Substitutions in a minibinder against RutB

The target is the peroxyureidoacrylate/ureidoacrylate amidohydrolase RutB from Atribacteria: MNALIIIDLLNDFMRPQGALYIGDHVQPLIQFCQELINQKRKENYTIIYSCDTHWENDEEFLLFPPHAIRGSWGQKIIEEVKPQEGEFIIPKRRFSAFFGTELDLLLREKKVEKVEIVGVLTNICVLYTAAWAQMLHYQVAAYRQGLTSNDLQAHEFALKEMKNTLGIEIL

The starting binder has 84 residues: SEDEEALLAVIRRNLEWRFKYLRRIRRSRGEPEPGAPTDEDVRRFRAETGAGFVNIAIFARFLVAQGFDDPEEAYRALRAARRQ

The site includes two stretches of the target, a loop from Pro16 to Gly23 and a hydrophobic run from Phe61 to Pro66, with Leu121 and Asn150 nearby. The binder faces it with helix 1, the loop around position 53, and parts of helices 3 and 4. All structures and changes in binding here come from prediction, not measurement. Each mutant is built on and compared with the best design so far, called the reference.

1. Binder Phe53 to Gln replaces a loop residue that rests against target Leu20 and Asn150. The mutant looks like a worse binder than the reference in the prediction. Gln reaches the same two residues, but a polar amide is probably a poorer partner for leucine than an aromatic ring is.

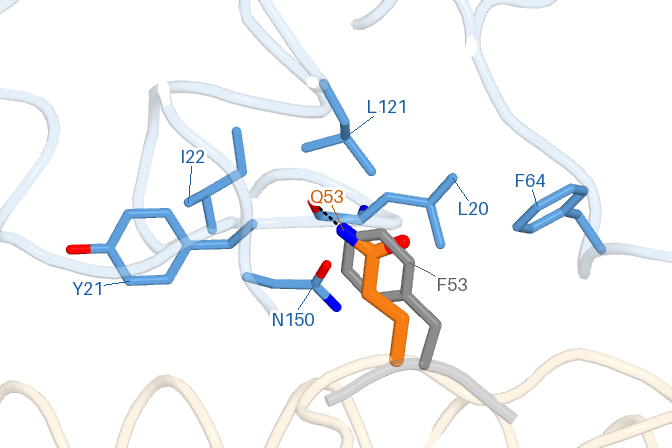
Phe53 to Gln near target Leu20 and Asn150, with the old side chain gray, the new one orange and target residues blue. Each close-up shows one of several predicted models, with close polar atoms joined by dashes; a bond that most other predictions lack is treated as absent in the text.

2. Two substitutions come together in binder helix 1, Val10 to Thr and Arg18 to Trp. The valine touches target Tyr21, and the arginine hydrogen-bonds to the backbone of target Leu63. Benchmarked against the reference, the mutant ranks far higher for predicted binding, and both substitutions are carried forward. Thr10 bonds to the backbone of target Pro16 and touches Ala19, while Trp18 covers target Leu63, Phe64 and Pro65. The binder also shifts, and its Gly52 gains a backbone hydrogen bond with target Tyr21. Burying a ring and satisfying a hydroxyl could both help, but their shares cannot be separated.

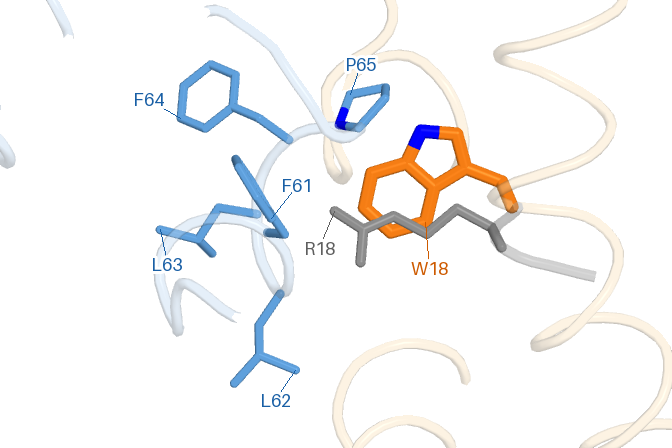
Arg18 to Trp beside target Leu63, Phe64 and Pro65.

3. Ala51 to Trp enlarges a binder loop residue that only grazes target Tyr21, Ile22 and Gly23. The mutant is predicted to keep about the same affinity, so the reference stays. Trp lies against target Ile22 and Asn150, which suggests that there is room here but little reward for filling it.

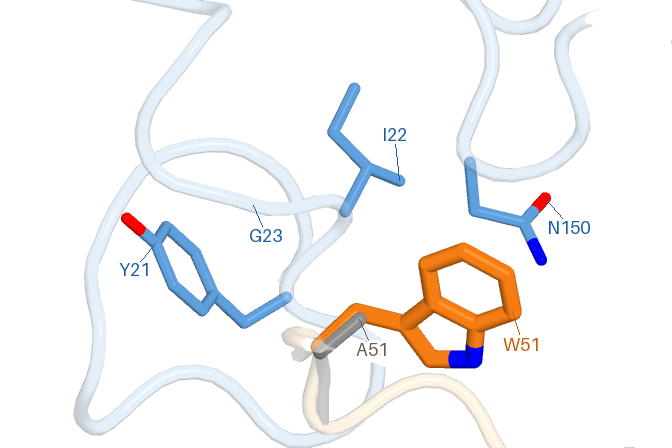
Ala51 to Trp near target Ile22 and Asn150.

4. Gly52 to Asp and Phe53 to Tyr alter the same binder loop. Both original residues form backbone hydrogen bonds with target Tyr21, and Phe53 also contacts target Leu20, Phe64, Leu121 and Asn150. With the pair in place, the binder is predicted to underperform the reference badly. It shifts position, Asp52 finds no stable partner, and Tyr53 keeps only Phe64 and Asn150. The loop may need glycine's backbone freedom, or the hydroxyl may suit the leucines poorly; either could cost the two bonds.

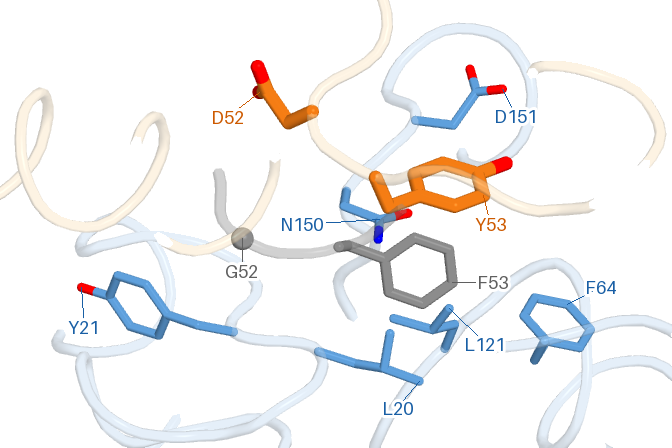
Gly52 to Asp and Phe53 to Tyr near target Leu20, Tyr21, Phe64, Leu121 and Asn150.

5. Asn14 to Arg changes a binder helix 1 residue that hydrogen-bonds to the backbone of target Ala19 and touches Pro65. In the model, this looks like a much worse binder than the reference. The mutant cannot be placed reliably on the target, so its contacts are unknown. A long, charged side chain plausibly does not fit where the short amide does.

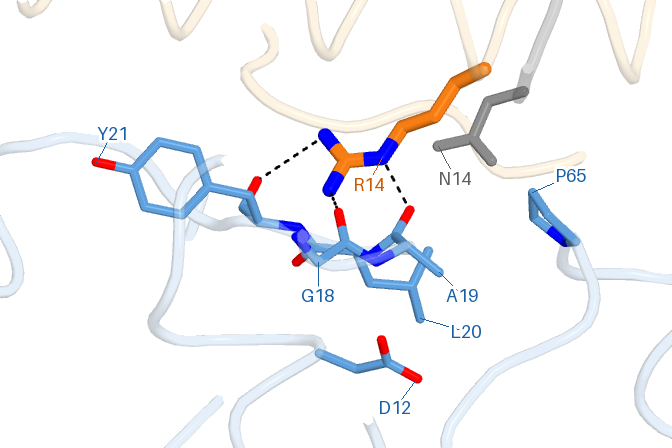
Asn14 to Arg near target Ala19 and Pro65.

6. Binder Trp18 to Phe shrinks the ring that lies over target Leu63, Phe64 and Pro65. Set against the reference, the mutant ranks higher for computed binding and takes its place. Phe keeps all three partners. Elsewhere, binder Trp17 gains a bond to the backbone of target Phe61, binder Val54 meets target Pro65, and binder Arg83 forms a salt bridge with target Glu59, although binder Arg82 loses a bond to the target Leu62 backbone. The smaller ring may let its neighbors settle more snugly.

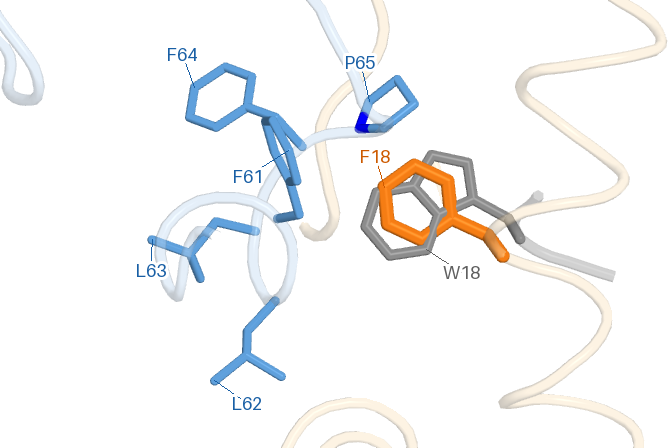
Trp18 to Phe beside target Leu63, Phe64 and Pro65.

7. Arg82 to Met removes a charge from binder helix 4, where the arginine leans on target Leu62. The mutant's predicted affinity holds about steady, and the reference is unchanged. Met also touches Leu62, while binder Arg83 loses its salt bridge. A purely hydrophobic side chain seems to offer no net advantage here.

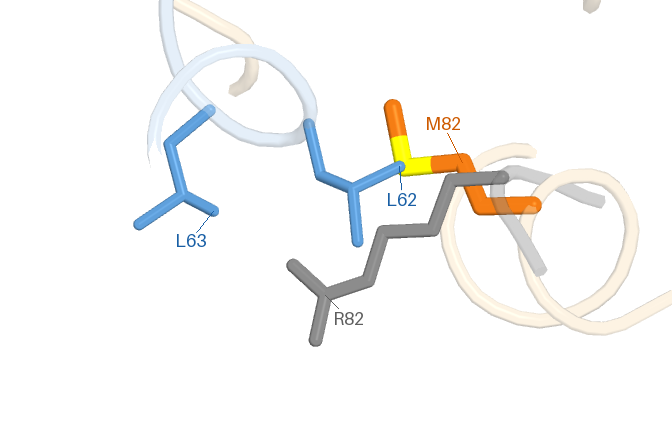
Arg82 to Met near target Leu62 and Leu63.

8. Asp3 to Glu and Tyr21 to Leu both fall in binder helix 1. Asp3 touches target Pro16, and the binder's Tyr21 just brushes target Phe61 and Leu62. Carrying both, the binder is expected to underperform the reference. Glu3 still meets Pro16, Leu21 makes no lasting target contact, and the salt bridge from binder Arg83 disappears. The loss cannot be assigned to either substitution alone.

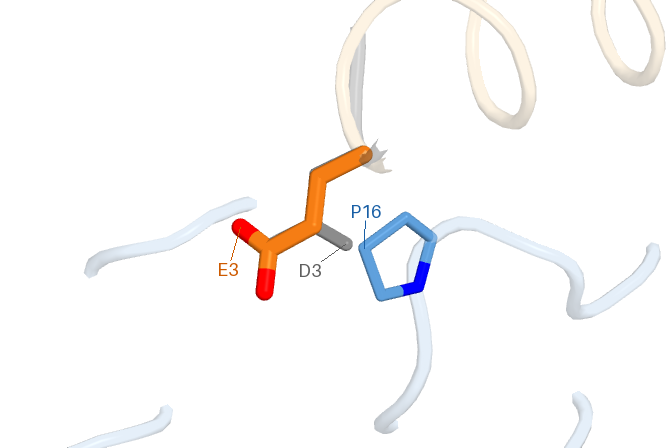
Asp3 to Glu beside target Pro16.

9. Val54 to Tyr puts a large ring in the binder loop, where the valine touches target Pro65. The prediction makes this look like a far worse binder than the reference. Tyr still contacts Pro65, and binder Arg83 again loses its salt bridge. That loss also occurs harmlessly in mutant 7, so crowding is a likelier cause, though the contacts do not show it.

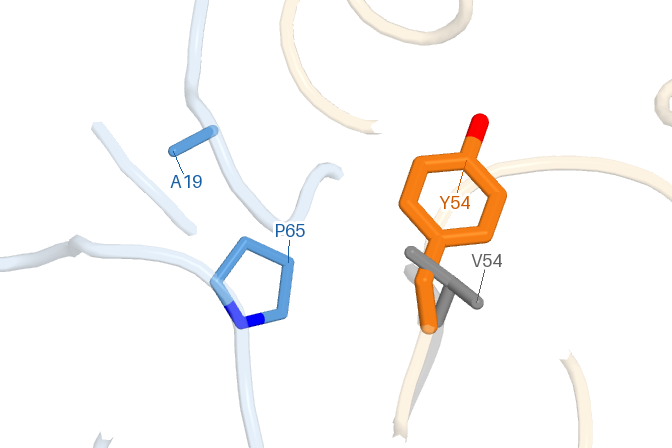
Val54 to Tyr near target Ala19 and Pro65.

10. Binder Arg82 to Gln places a neutral amide at the position resting on target Leu62. Benchmarked against the reference, this mutant ranks higher for predicted binding and becomes the new reference. Gln keeps the contact and adds a hydrogen bond to the Leu62 backbone, even as the binder's Arg83 salt bridge goes. Since Met brings no gain, the benefit probably comes from a well-placed, uncharged hydrogen-bond donor and not from charge removal alone.

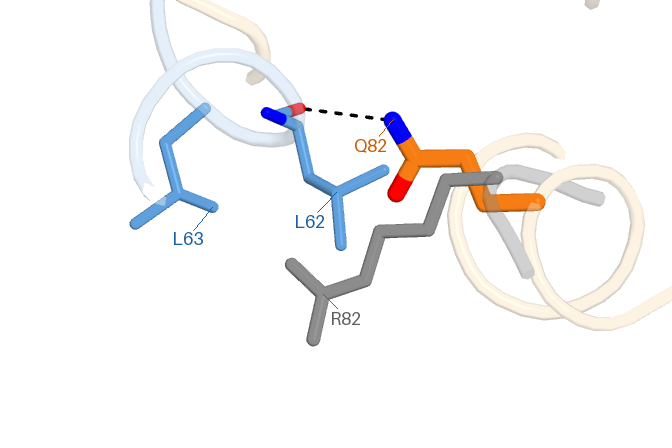
Arg82 to Gln near target Leu62 and Leu63.

11. Binder Phe18 to Tyr adds a hydroxyl to the ring covering target Leu63, Phe64 and Pro65. The mutant loses affinity in the calculation. Tyr hydrogen-bonds to the backbones of Leu63 and Phe64, but keeps close packing only with Pro65. Nonpolar contact appears to be worth more here than hydrogen bonds, which must first repay the cost of stripping water from both partners.

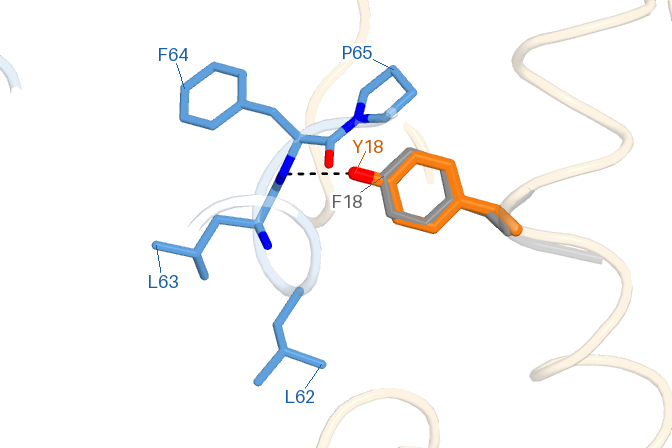
Phe18 to Tyr beside target Leu63, Phe64 and Pro65.

12. Binder Gln82 to Lys exchanges the amide that touches target Leu62 and bonds to its backbone for a charged amine. With Lys in place, the binder is predicted to fall far short of the reference. Lys still touches Leu62 but bonds to the backbone of target Phe61 instead, and distant binder Thr10 loses its bond to target Pro16. Arg is tolerated earlier, so charge alone is an unlikely explanation; the altered bond may seat the binder less well.

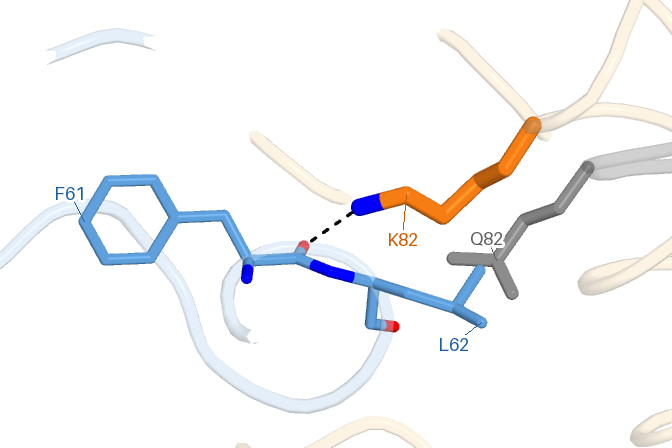
Gln82 to Lys near target Phe61 and Leu62.

13. Binder Tyr21 to Met changes a helix 1 residue in only glancing contact with target Leu62. As modelled, the mutant looks like a worse binder than the reference. Met grazes Leu62 too, while binder Leu7 loses touch with the target's own Tyr21. Together with mutant 8, this hints that the binder's tyrosine helps position helix 1, though its direct contacts explain little.

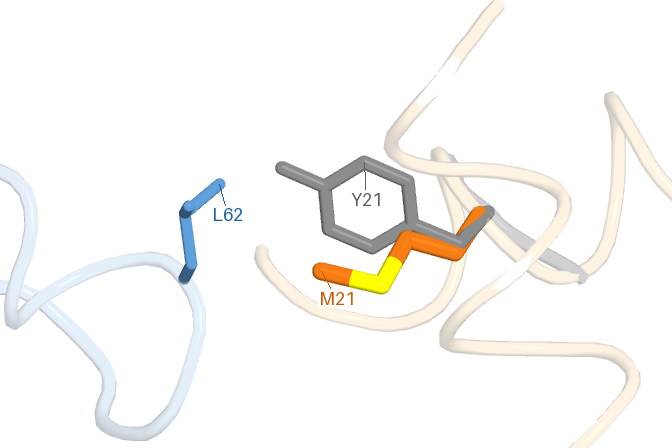
Binder Tyr21 to Met near target Leu62.

14. Arg79 to Asn shortens a binder helix 4 residue that lightly brushes target Leu62 and Leu63. Compared with the reference, the mutant ranks far lower for predicted binding. Asn has no consistent target contact, and binder Trp17 and Phe18 lose their packing with target Phe61 and Leu63, respectively. The arginine may brace this part of the interface, and Asn is also a poor helix former.

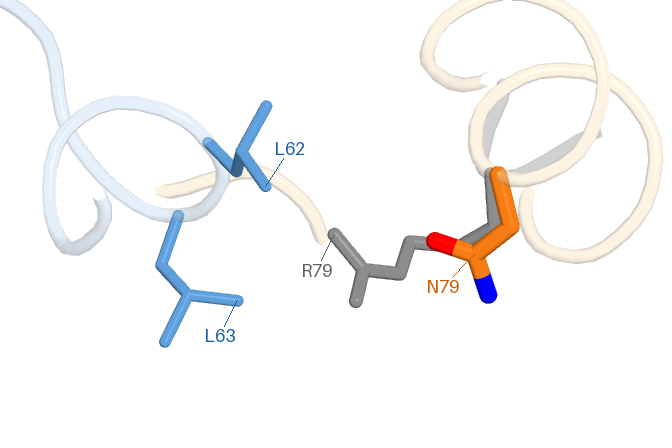
Arg79 to Asn near target Leu62 and Leu63.

15. Ala6 to Arg in binder helix 1 accompanies Ile56 to Leu in helix 3. Ala6 sits against target Pro16 and Gln17, while Ile56 touches target Leu63 and shares a backbone hydrogen bond with it. The mutant is predicted to lose affinity. Leu56 keeps both interactions, and Arg6 trades Gln17 for target Tyr21. Binder Thr10 and Trp17 lose packing, and binder Asp3 approaches the like-charged target Asp24. The bulky arginine may displace helix 1, but the leucine could contribute too.

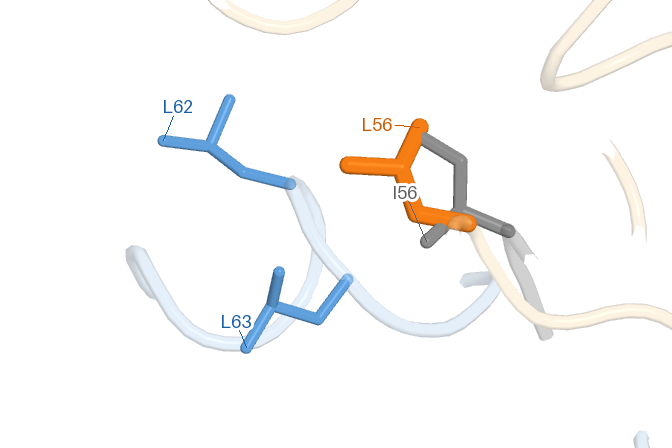
Ile56 to Leu near target Leu62 and Leu63.

16. Binder Ile56 to Val and Gln82 to Arg alter the residues that touch and hydrogen-bond to target Leu63 and Leu62, respectively. With both in place, the binder underperforms the reference by a wide computed margin. The new residues keep those interactions, yet binder Trp17 and Phe18 lose packing with target Phe61 and Leu63. Arg82 undoes mutant 10, so some loss is expected, and the smaller valine may add to it. A bond to Leu62 is apparently not sufficient by itself.

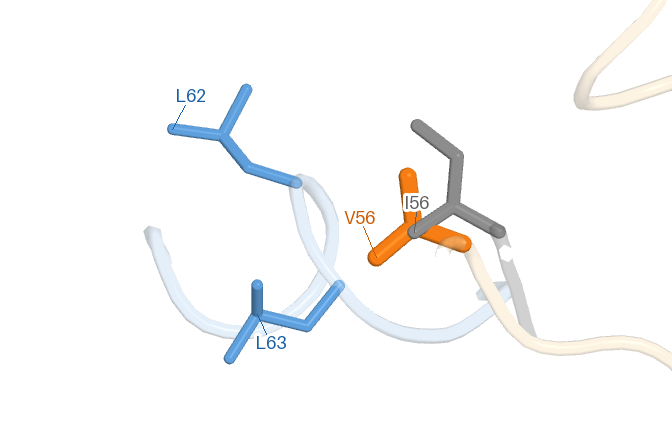
Ile56 to Val near target Leu62 and Leu63.

17. Binder Ala6 to Leu enlarges the side chain facing target Pro16 and Gln17. The mutant looks like a much worse binder than the reference in the prediction. Leu touches the same two residues, so the contacts give no explanation. Read alongside mutant 15, the result suggests that there is room only for a small side chain.

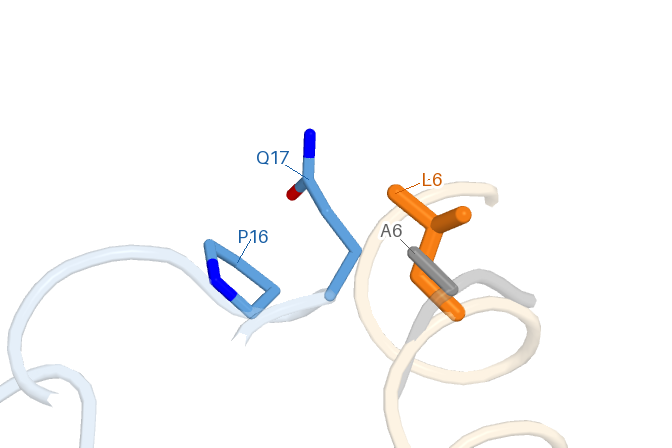
Ala6 to Leu beside target Pro16 and Gln17.

The best design overall is mutant 10, which carries Val10 to Thr, Arg18 to Phe and Arg82 to Gln. Its interface is modelled with confidence, and it is predicted to bind far better than the starting design.

Its sequence is: SEDEEALLATIRRNLEWFFKYLRRIRRSRGEPEPGAPTDEDVRRFRAETGAGFVNIAIFARFLVAQGFDDPEEAYRALRAAQRQ

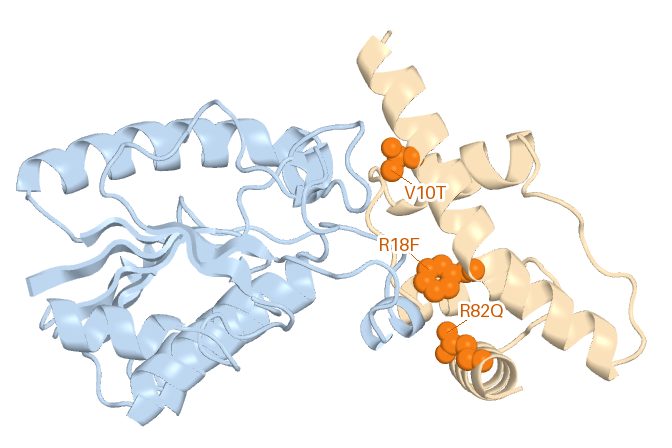
The final complex, with the target pale blue, the binder pale orange and the side chains that differ from the start as orange spheres.

For this target, the predictions favor aromatic cover of the hydrophobic surfaces, ringed by hydrogen bonds to the target backbone. Binder position 18 does best with Phe over target Leu63, Phe64 and Pro65, alongside binder Trp17, which is never varied. Position 53 favors Phe against target Leu20, Phe64, Leu121 and Asn150. The favored polar residues are neutral: binder Thr10, Asn14 and Gln82 bond to the backbones of target Pro16, Ala19 and Leu62, though Thr10 is never tested alone. Binder Gly52, Phe53 and Ile56 add bonds from their own backbones.

The predictions argue against bulk at binder positions 6, 14 and 54, polar groups at 18 and 53, and Lys at 82. They also favor keeping the binder's Tyr21 and Arg79, which seem to matter despite hardly touching the target.